The starting design is a 118-residue nanobody, modeled against a helical face of its target, a tautomerase family protein from Bacteroidota.

Target sequence: MPILNLKISKELDNQEKGSIISSLTELTHTYLKKKKELMAITLTHIAQNNWFVNSESLETLKQHSFYLDIKVTDGTNSKDEKEAYIKAVFDLFESILDNIHTESYVYIEEVKADAYGYSGKTQEYRFIHSRLPRTN

Starting nanobody: QVQLVETGGGLVQPGGSLKLSCAASGSLSSFLRVGWYRQAPGKQRELVATMVEGFSRISEDSVKGRFTISRDNAKNTVYLQMNSLKPEDTAVYYCNAKDLRNTDINYWGQGTQVTVSS

Predicted structure:
Amino acid sequence: MPILNLKISKELDNQEKGSIISSLTELTHTYLKKKKELMAITLTHIAQNNWFVNSESLETLKQHSFYLDIKVTDGTNSKDEKEAYIKAVFDLFESILDNIHTESYVYIEEVKADAYGYSGKTQEYRFIHSRLPRTN
Amino acid sequence: QVQLVETGGGLVQPGGSLKLSCAASGSLSSFLRVGWYRQAPGKQRELVATMVEGFSRISEDSVKGRFTISRDNAKNTVYLQMNSLKPEDTAVYYCNAKDLRNTDINYWGQGTQVTVSS
Repeated sequence: MPILNLKISKELDNQEKGSIISSLTELTHTYLKKKKELMAITLTHIAQNNWFVNSESLETLKQHSFYLDIKVTDGTNSKDEKEAYIKAVFDLFESILDNIHTESYVYIEEVKADAYGYSGKTQEYRFIHSRLPRTN
Repeated sequence: QVQLVETGGGLVQPGGSLKLSCAASGSLSSFLRVGWYRQAPGKQRELVATMVEGFSRISEDSVKGRFTISRDNAKNTVYLQMNSLKPEDTAVYYCNAKDLRNTDINYWGQGTQVTVSS
């Protein structure tokens, strides 16, 4: 059940937001093997004049950038899956953004199952609960 | 195996128009992106336009406002509409697609010649 936080310097209309959400969902499913129905994605626009790399604003550089923070449960993805995901996400935004800055980041944070959750339950609870036999 | 086949090239006078087509052997949804490149004689191949679903981008300043990229998912076809053609647009035009499941893999068509001359 990944949590995705995207910061992006390009101003997006609603159709463009939908396309980015769809593409990120597909990449996260394809490369990290996460269920599409259980992804939470937030978007933040940060204007070029408020985004700095090496003490220069993106506005001065006439460039765009993105920063993706994704949280996944620890131990659920291999090194090769993470490497391929990082590359695919960069290739996506390189195709979308004009003059993408090479210091555009994908951060994969691997979180212990007892350290996050949704609807008031930990991911550890959900894993254990799903494995217990039940009688209705 | 993915195959890309370009059509629509030819000889055209300056100021004319052409519409290039790139038919894919499979669904366009299998690609992270599709695009058009061109290579003029004695020059390096250059990116002209790219399309991710819901986004299009014209990469060459000299063709902005004159070229438009589009797609028809039902026909698995990508288009490049080229208007107000100039002699400097003369090149072989190549369709390209980057694989969604392995972005190190790129598919290329054989190319179609566009010649703009009086």

Numbering runs sequentially along each chain, without antibody conventions. All structures here are computed, and every change in binding reflects a model's assessment of the predicted interface, not a measurement.

The binder's CDR1 places L32 against target L27, D91 and L92. In CDR2, F55 lies against target K10, L12, E16, I20 and I96, while T50 and R57 hydrogen-bond to the backbone of target S95, and R57 pairs with target D98. In CDR3, the backbone from L100 to N102 hydrogen-bonds to target Y31, T103 bonds to target D91, and D104 forms a salt bridge with target K87. Each mutant is compared with the baseline, the best design up to that point.

If F55H is tested, it should come out behind the baseline. The histidine hydrogen-bonds to target S19 and S23 and keeps I20 and I96, but leaves K10, L12 and E16. The pose shifts, and binder L32 loses target L27 and L92. The new polar bonds apparently do not pay for the disturbed hydrophobic packing.

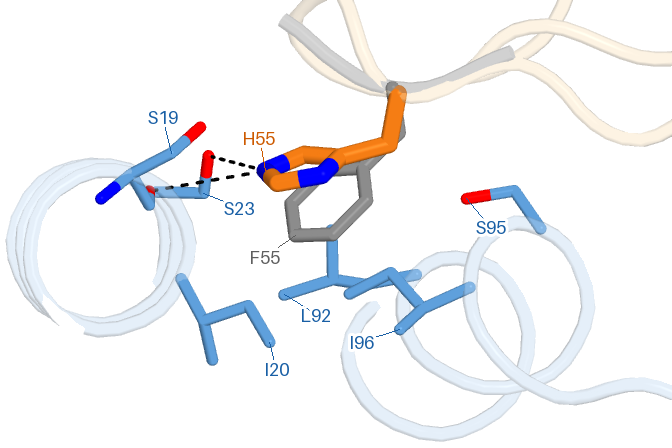
F55H near target S19, I20, S23 and I96, with the old binder laid onto the new pose; the old side chain is gray, the new one orange and target residues blue. Throughout, dashed lines are the polar contacts of just the one model drawn; the text counts only contacts that most of the models share.

F55I in the binder is expected to lower affinity for the target. Isoleucine keeps target E16, I20 and I96 and adds S19, but falls short of K10 and L12. Binder L32 also lets go of target D91 and L92, so in this setting the smaller side chain may seat the binder less well.

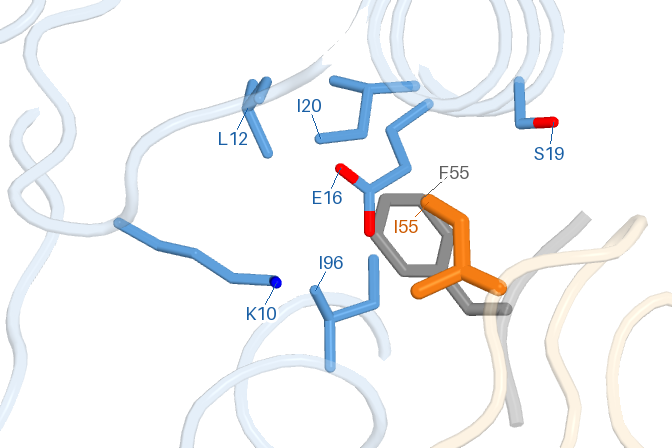
F55I with target K10, L12, E16, S19, I20 and I96.

The modeled complex suggests that G54V tightens binding relative to the baseline. Glycine offers only a backbone hydrogen bond to target Q15, whereas valine rests against both Q15 and E16. The added surface probably outweighs the lost interactions, which include the bond from binder T50 to target S95. G54V becomes the baseline.

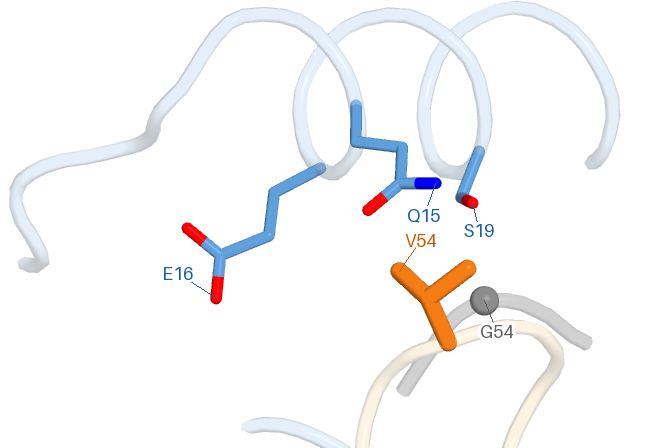
G54V beside target Q15, E16 and S19.

For R101F, predicted binding deteriorates sharply. The binder's arginine lies against target T30 and bonds through its backbone to Y31. With phenylalanine, the model cannot place the binder reliably, so there are no new contacts to interpret.

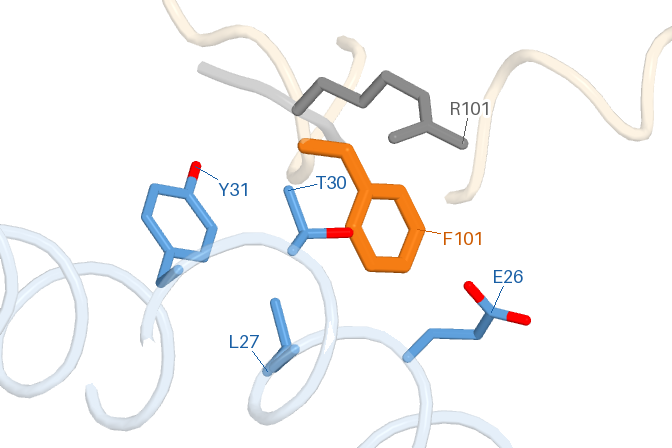
R101F with target E26, L27, T30 and Y31.

V54I should fall behind the baseline if tested. Isoleucine keeps the valine's contacts with target Q15 and E16 and reaches S19, but binder E53 loses its own contact with that serine. The extra carbon may simply crowd a neighbor, and valine stays.

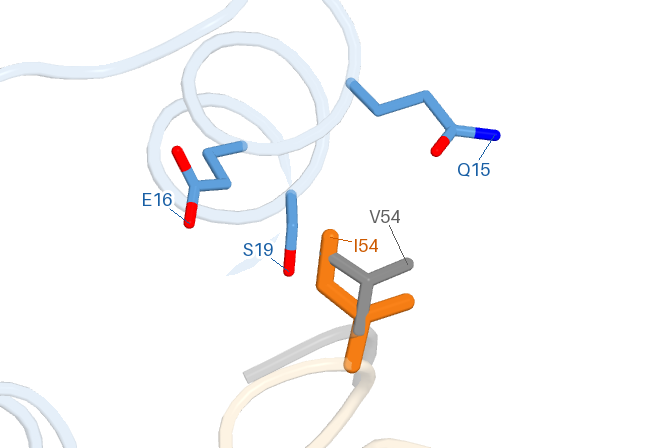
V54I beside target Q15, E16 and S19.

F55I, now made alongside V54, is expected to raise affinity over the baseline. Again the isoleucine gives up target K10 and L12 while holding E16, S19, I20 and I96. This time binder L32 keeps its contacts, T50 regains its bond to target S95, and the V54 backbone bonds to target S19. The same replacement was unfavorable next to glycine, so position 54 seems to govern what fits at 55. G54V/F55I becomes the baseline.

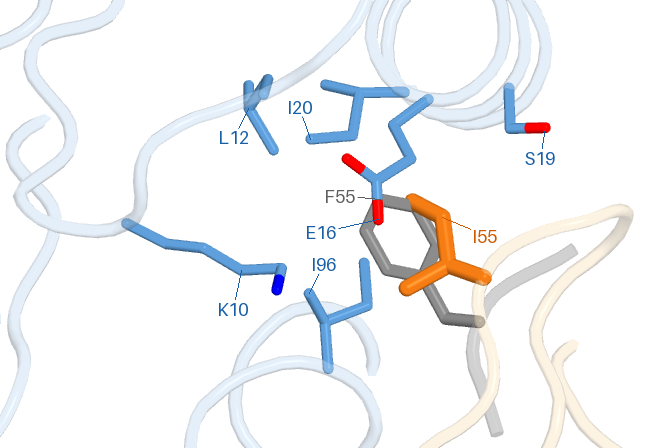
F55I in the V54 background, with target K10, L12, E16, S19, I20 and I96.

In the modeled complex, D104P loosens binding considerably. The aspartate lies against target K87 and pairs with its charge, while proline makes no consistent contact. Binder K98 gains a salt bridge to target D91, but L32 loses D91 and L92. Proline restricts the backbone and removes its amide hydrogen, which may disturb how CDR3 sits.

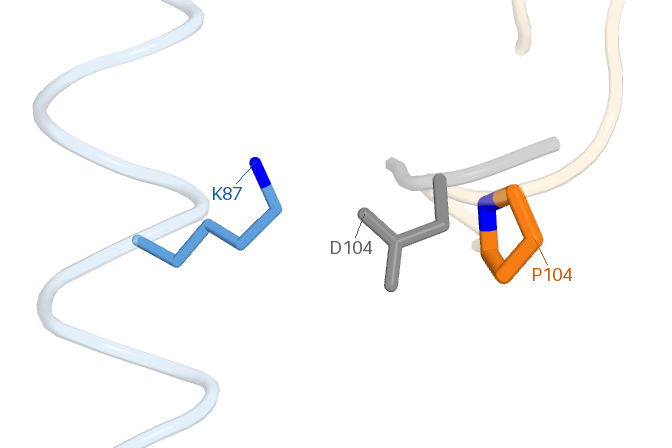
D104P and target K87.

With I55T, predicted binding drops far below the baseline. Threonine still touches target E16 and I96 and hydrogen-bonds to S19, but loses I20. It is branched like isoleucine, yet shorter and polar, and a hydroxyl is probably a poor substitute for hydrocarbon beside the target's isoleucines.

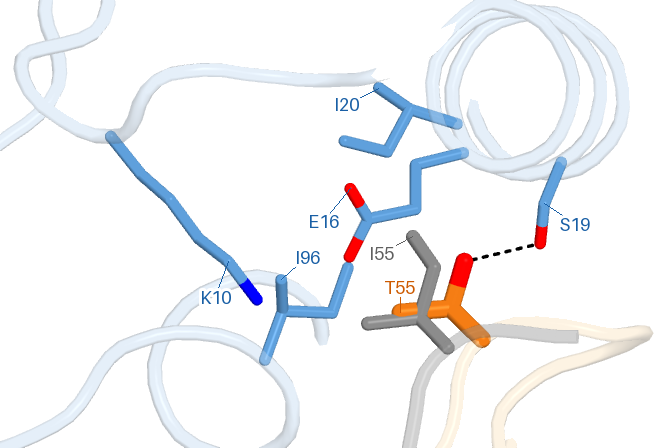
I55T with target K10, E16, S19, I20 and I96.

If T50A is tested, it should finish well behind the baseline. Threonine hydrogen-bonds to the backbone of target S95, whereas alanine has no hydroxyl and only grazes that residue. Binder R57 picks up contacts nearby, but L32 loses target D91 and L92. The small polar side chain plausibly helps hold the binder in register at this end of the helix.

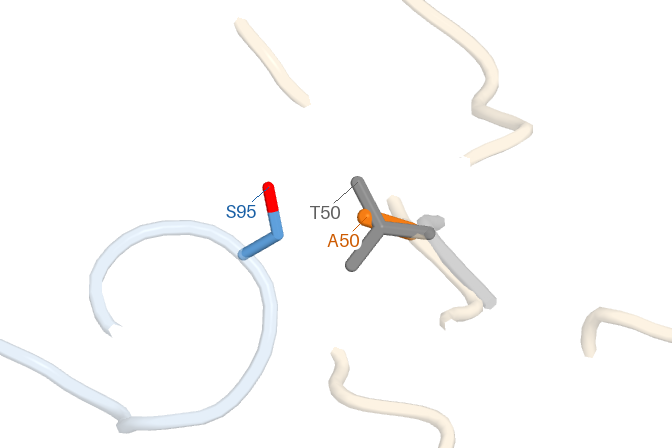
T50A and target S95.

T103W is expected to reduce affinity greatly. Threonine fits against target A88 and D91 and hydrogen-bonds to the aspartate. Tryptophan keeps A88 and reaches target Y31, but abandons D91, and binder L32 loses target L27, D91 and L92. The large ring likely props apart surfaces that threonine lets meet.

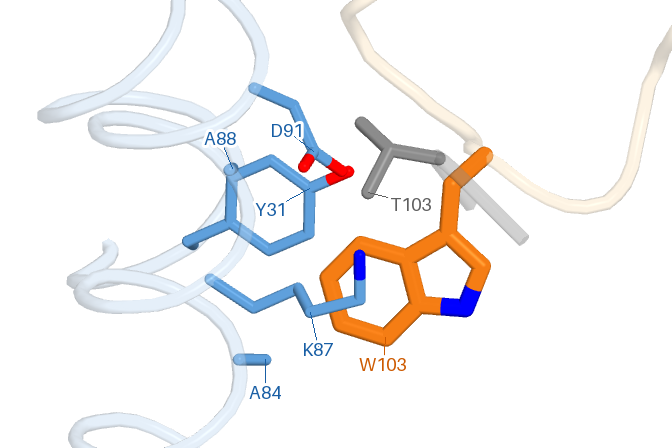
T103W among target Y31, A84, K87, A88 and D91.

The modeling suggests that L32N weakens binding severely. Leucine spans target L27, D91 and L92, and with asparagine no dependable arrangement of the complex emerges. A polar amide would be poorly suited to lying against leucines, though no modeled contacts are available to support that explanation.

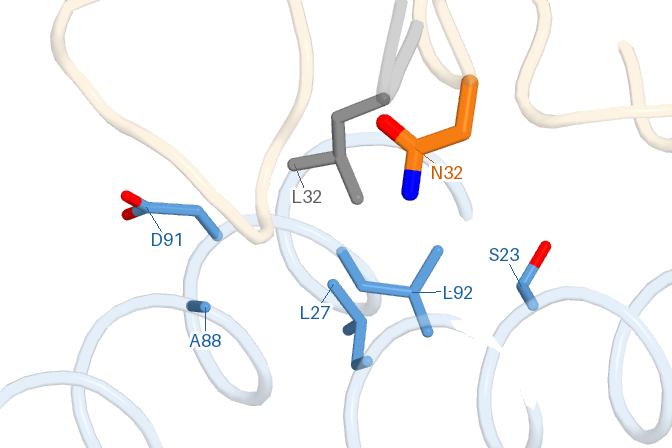
L32N laid onto the earlier design's pose, with target S23, L27, A88, D91 and L92.

For I55L, predicted binding declines steeply. Leucine touches the same target residues as isoleucine, namely E16, S19, I20 and I96, and the binder even gains contacts elsewhere. The contacts do not explain this result. The position of the side-chain branch may matter, but that is conjecture.

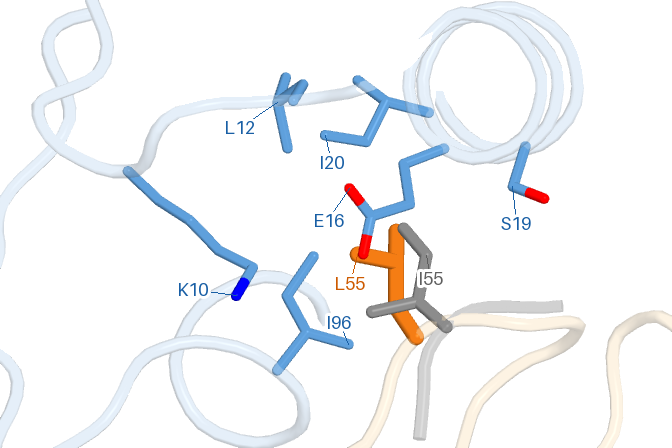
I55L with target K10, L12, E16, S19, I20 and I96.

Put to the test, E53D should come out about level with the baseline. Glutamate lies against target S19 and hydrogen-bonds to S22, while the shorter aspartate bonds to S19 instead. One serine seems to serve as well as the other, and the baseline keeps E53.

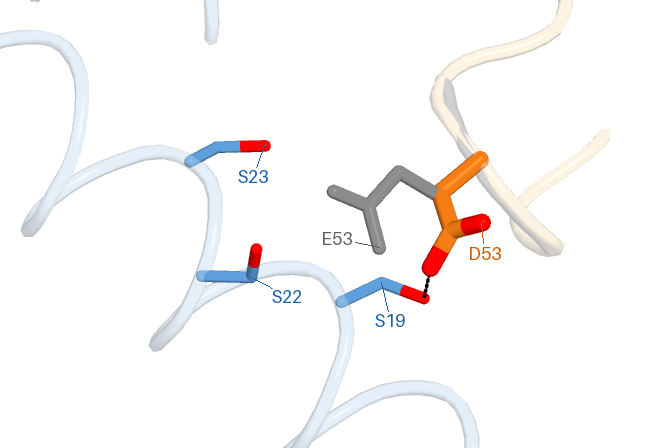
E53D beside target S19, S22 and S23.

R101K in the binder is expected to cost a great deal of affinity. Lysine preserves the backbone bond to target Y31, touches T30 and adds a salt bridge to E26, while binder L100 loses its contact with T30. On paper this looks like a fair exchange, so the contacts leave the size of the loss unexplained. Positive charge alone does not appear to replace arginine.

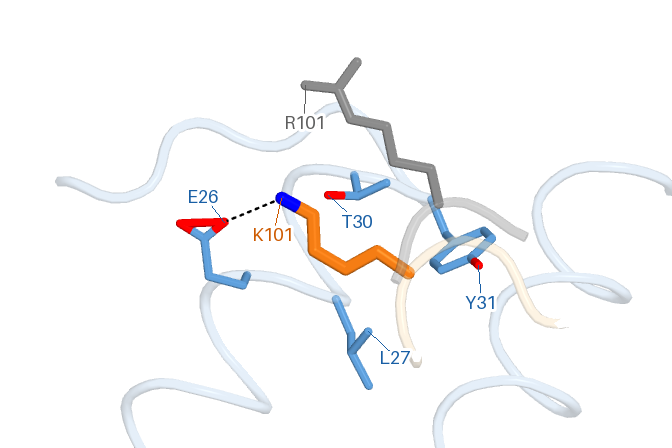
R101K with target E26, L27, T30 and Y31.

The modeled complex indicates that L32F loosens binding substantially. Phenylalanine holds none of the leucine's contacts with target L27, D91 and L92 in any stable way. Taken with the asparagine mutant, this suggests a site that needs both hydrophobic character and a particular size.

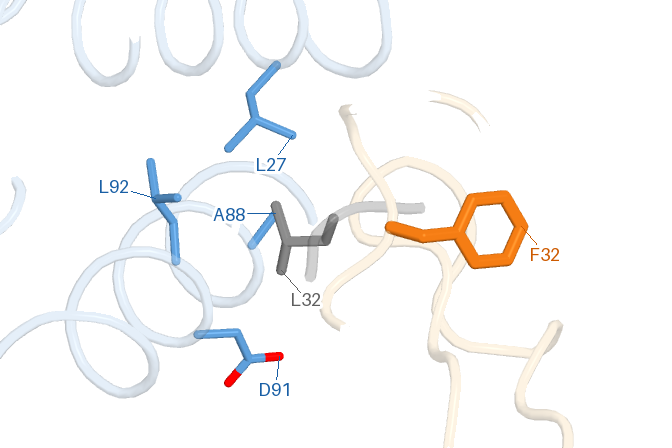
L32F with target L27, A88, D91 and L92.

With D104T, predicted binding remains essentially unchanged. Threonine loses the salt bridge but still lies against target K87. The charge pair therefore looks dispensable, and the earlier loss with proline more likely reflects backbone geometry or lost packing. The baseline keeps D104.

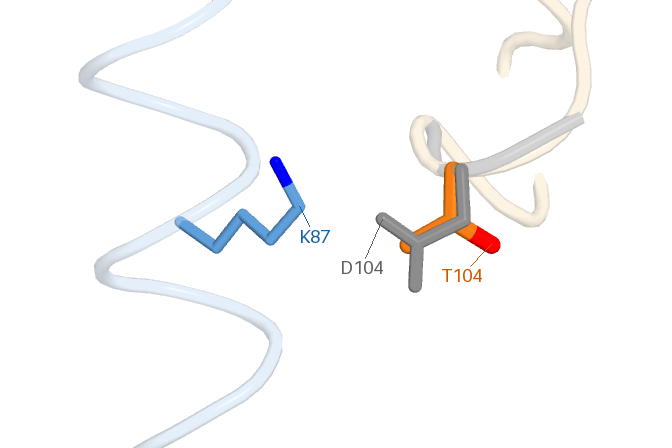
D104T and target K87.

The best design overall is G54V/F55I. Its predicted binding is far better than that of the starting nanobody, although the modeled interface is only moderately confident.

Final nanobody: QVQLVETGGGLVQPGGSLKLSCAASGSLSSFLRVGWYRQAPGKQRELVATMVEVISRISEDSVKGRFTISRDNAKNTVYLQMNSLKPEDTAVYYCNAKDLRNTDINYWGQGTQVTVSS

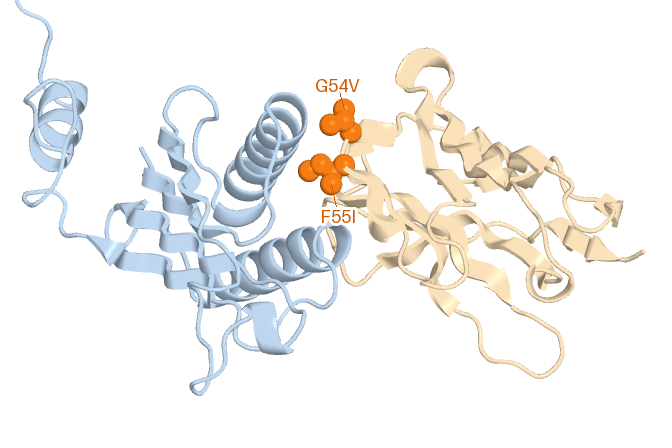
The whole final complex, with the target pale blue, the binder pale orange and the side chains changed by G54V/F55I as orange spheres.

For this target, the predictions favor compact hydrophobic side chains closely fitted to the helical surface. Binder position 32 wants leucine against target L27, D91 and L92, and many of the unfavorable replacements elsewhere also loosen this contact. Position 54 favors valine against target Q15, and with that valine present, position 55 favors isoleucine against target I20 and I96. These neighbors are best chosen together.

Around that packing, the predictions favor threonine at binder position 50 to bond with the backbone of target S95, threonine at 103 to bond with target D91, and arginine at 101, in the stretch of CDR3 backbone that meets target Y31. There is more latitude at 53, where either acidic residue serves, and at 104, where threonine can stand in for aspartate.

The choices to avoid are polar side chains at 32 or 55, large aromatic rings at 32, 101 or 103, alanine at 50 and proline at 104. Even conservative changes need checking, since isoleucine at 54, leucine at 55 and lysine at 101 all lower predicted binding despite keeping or adding contacts of their own.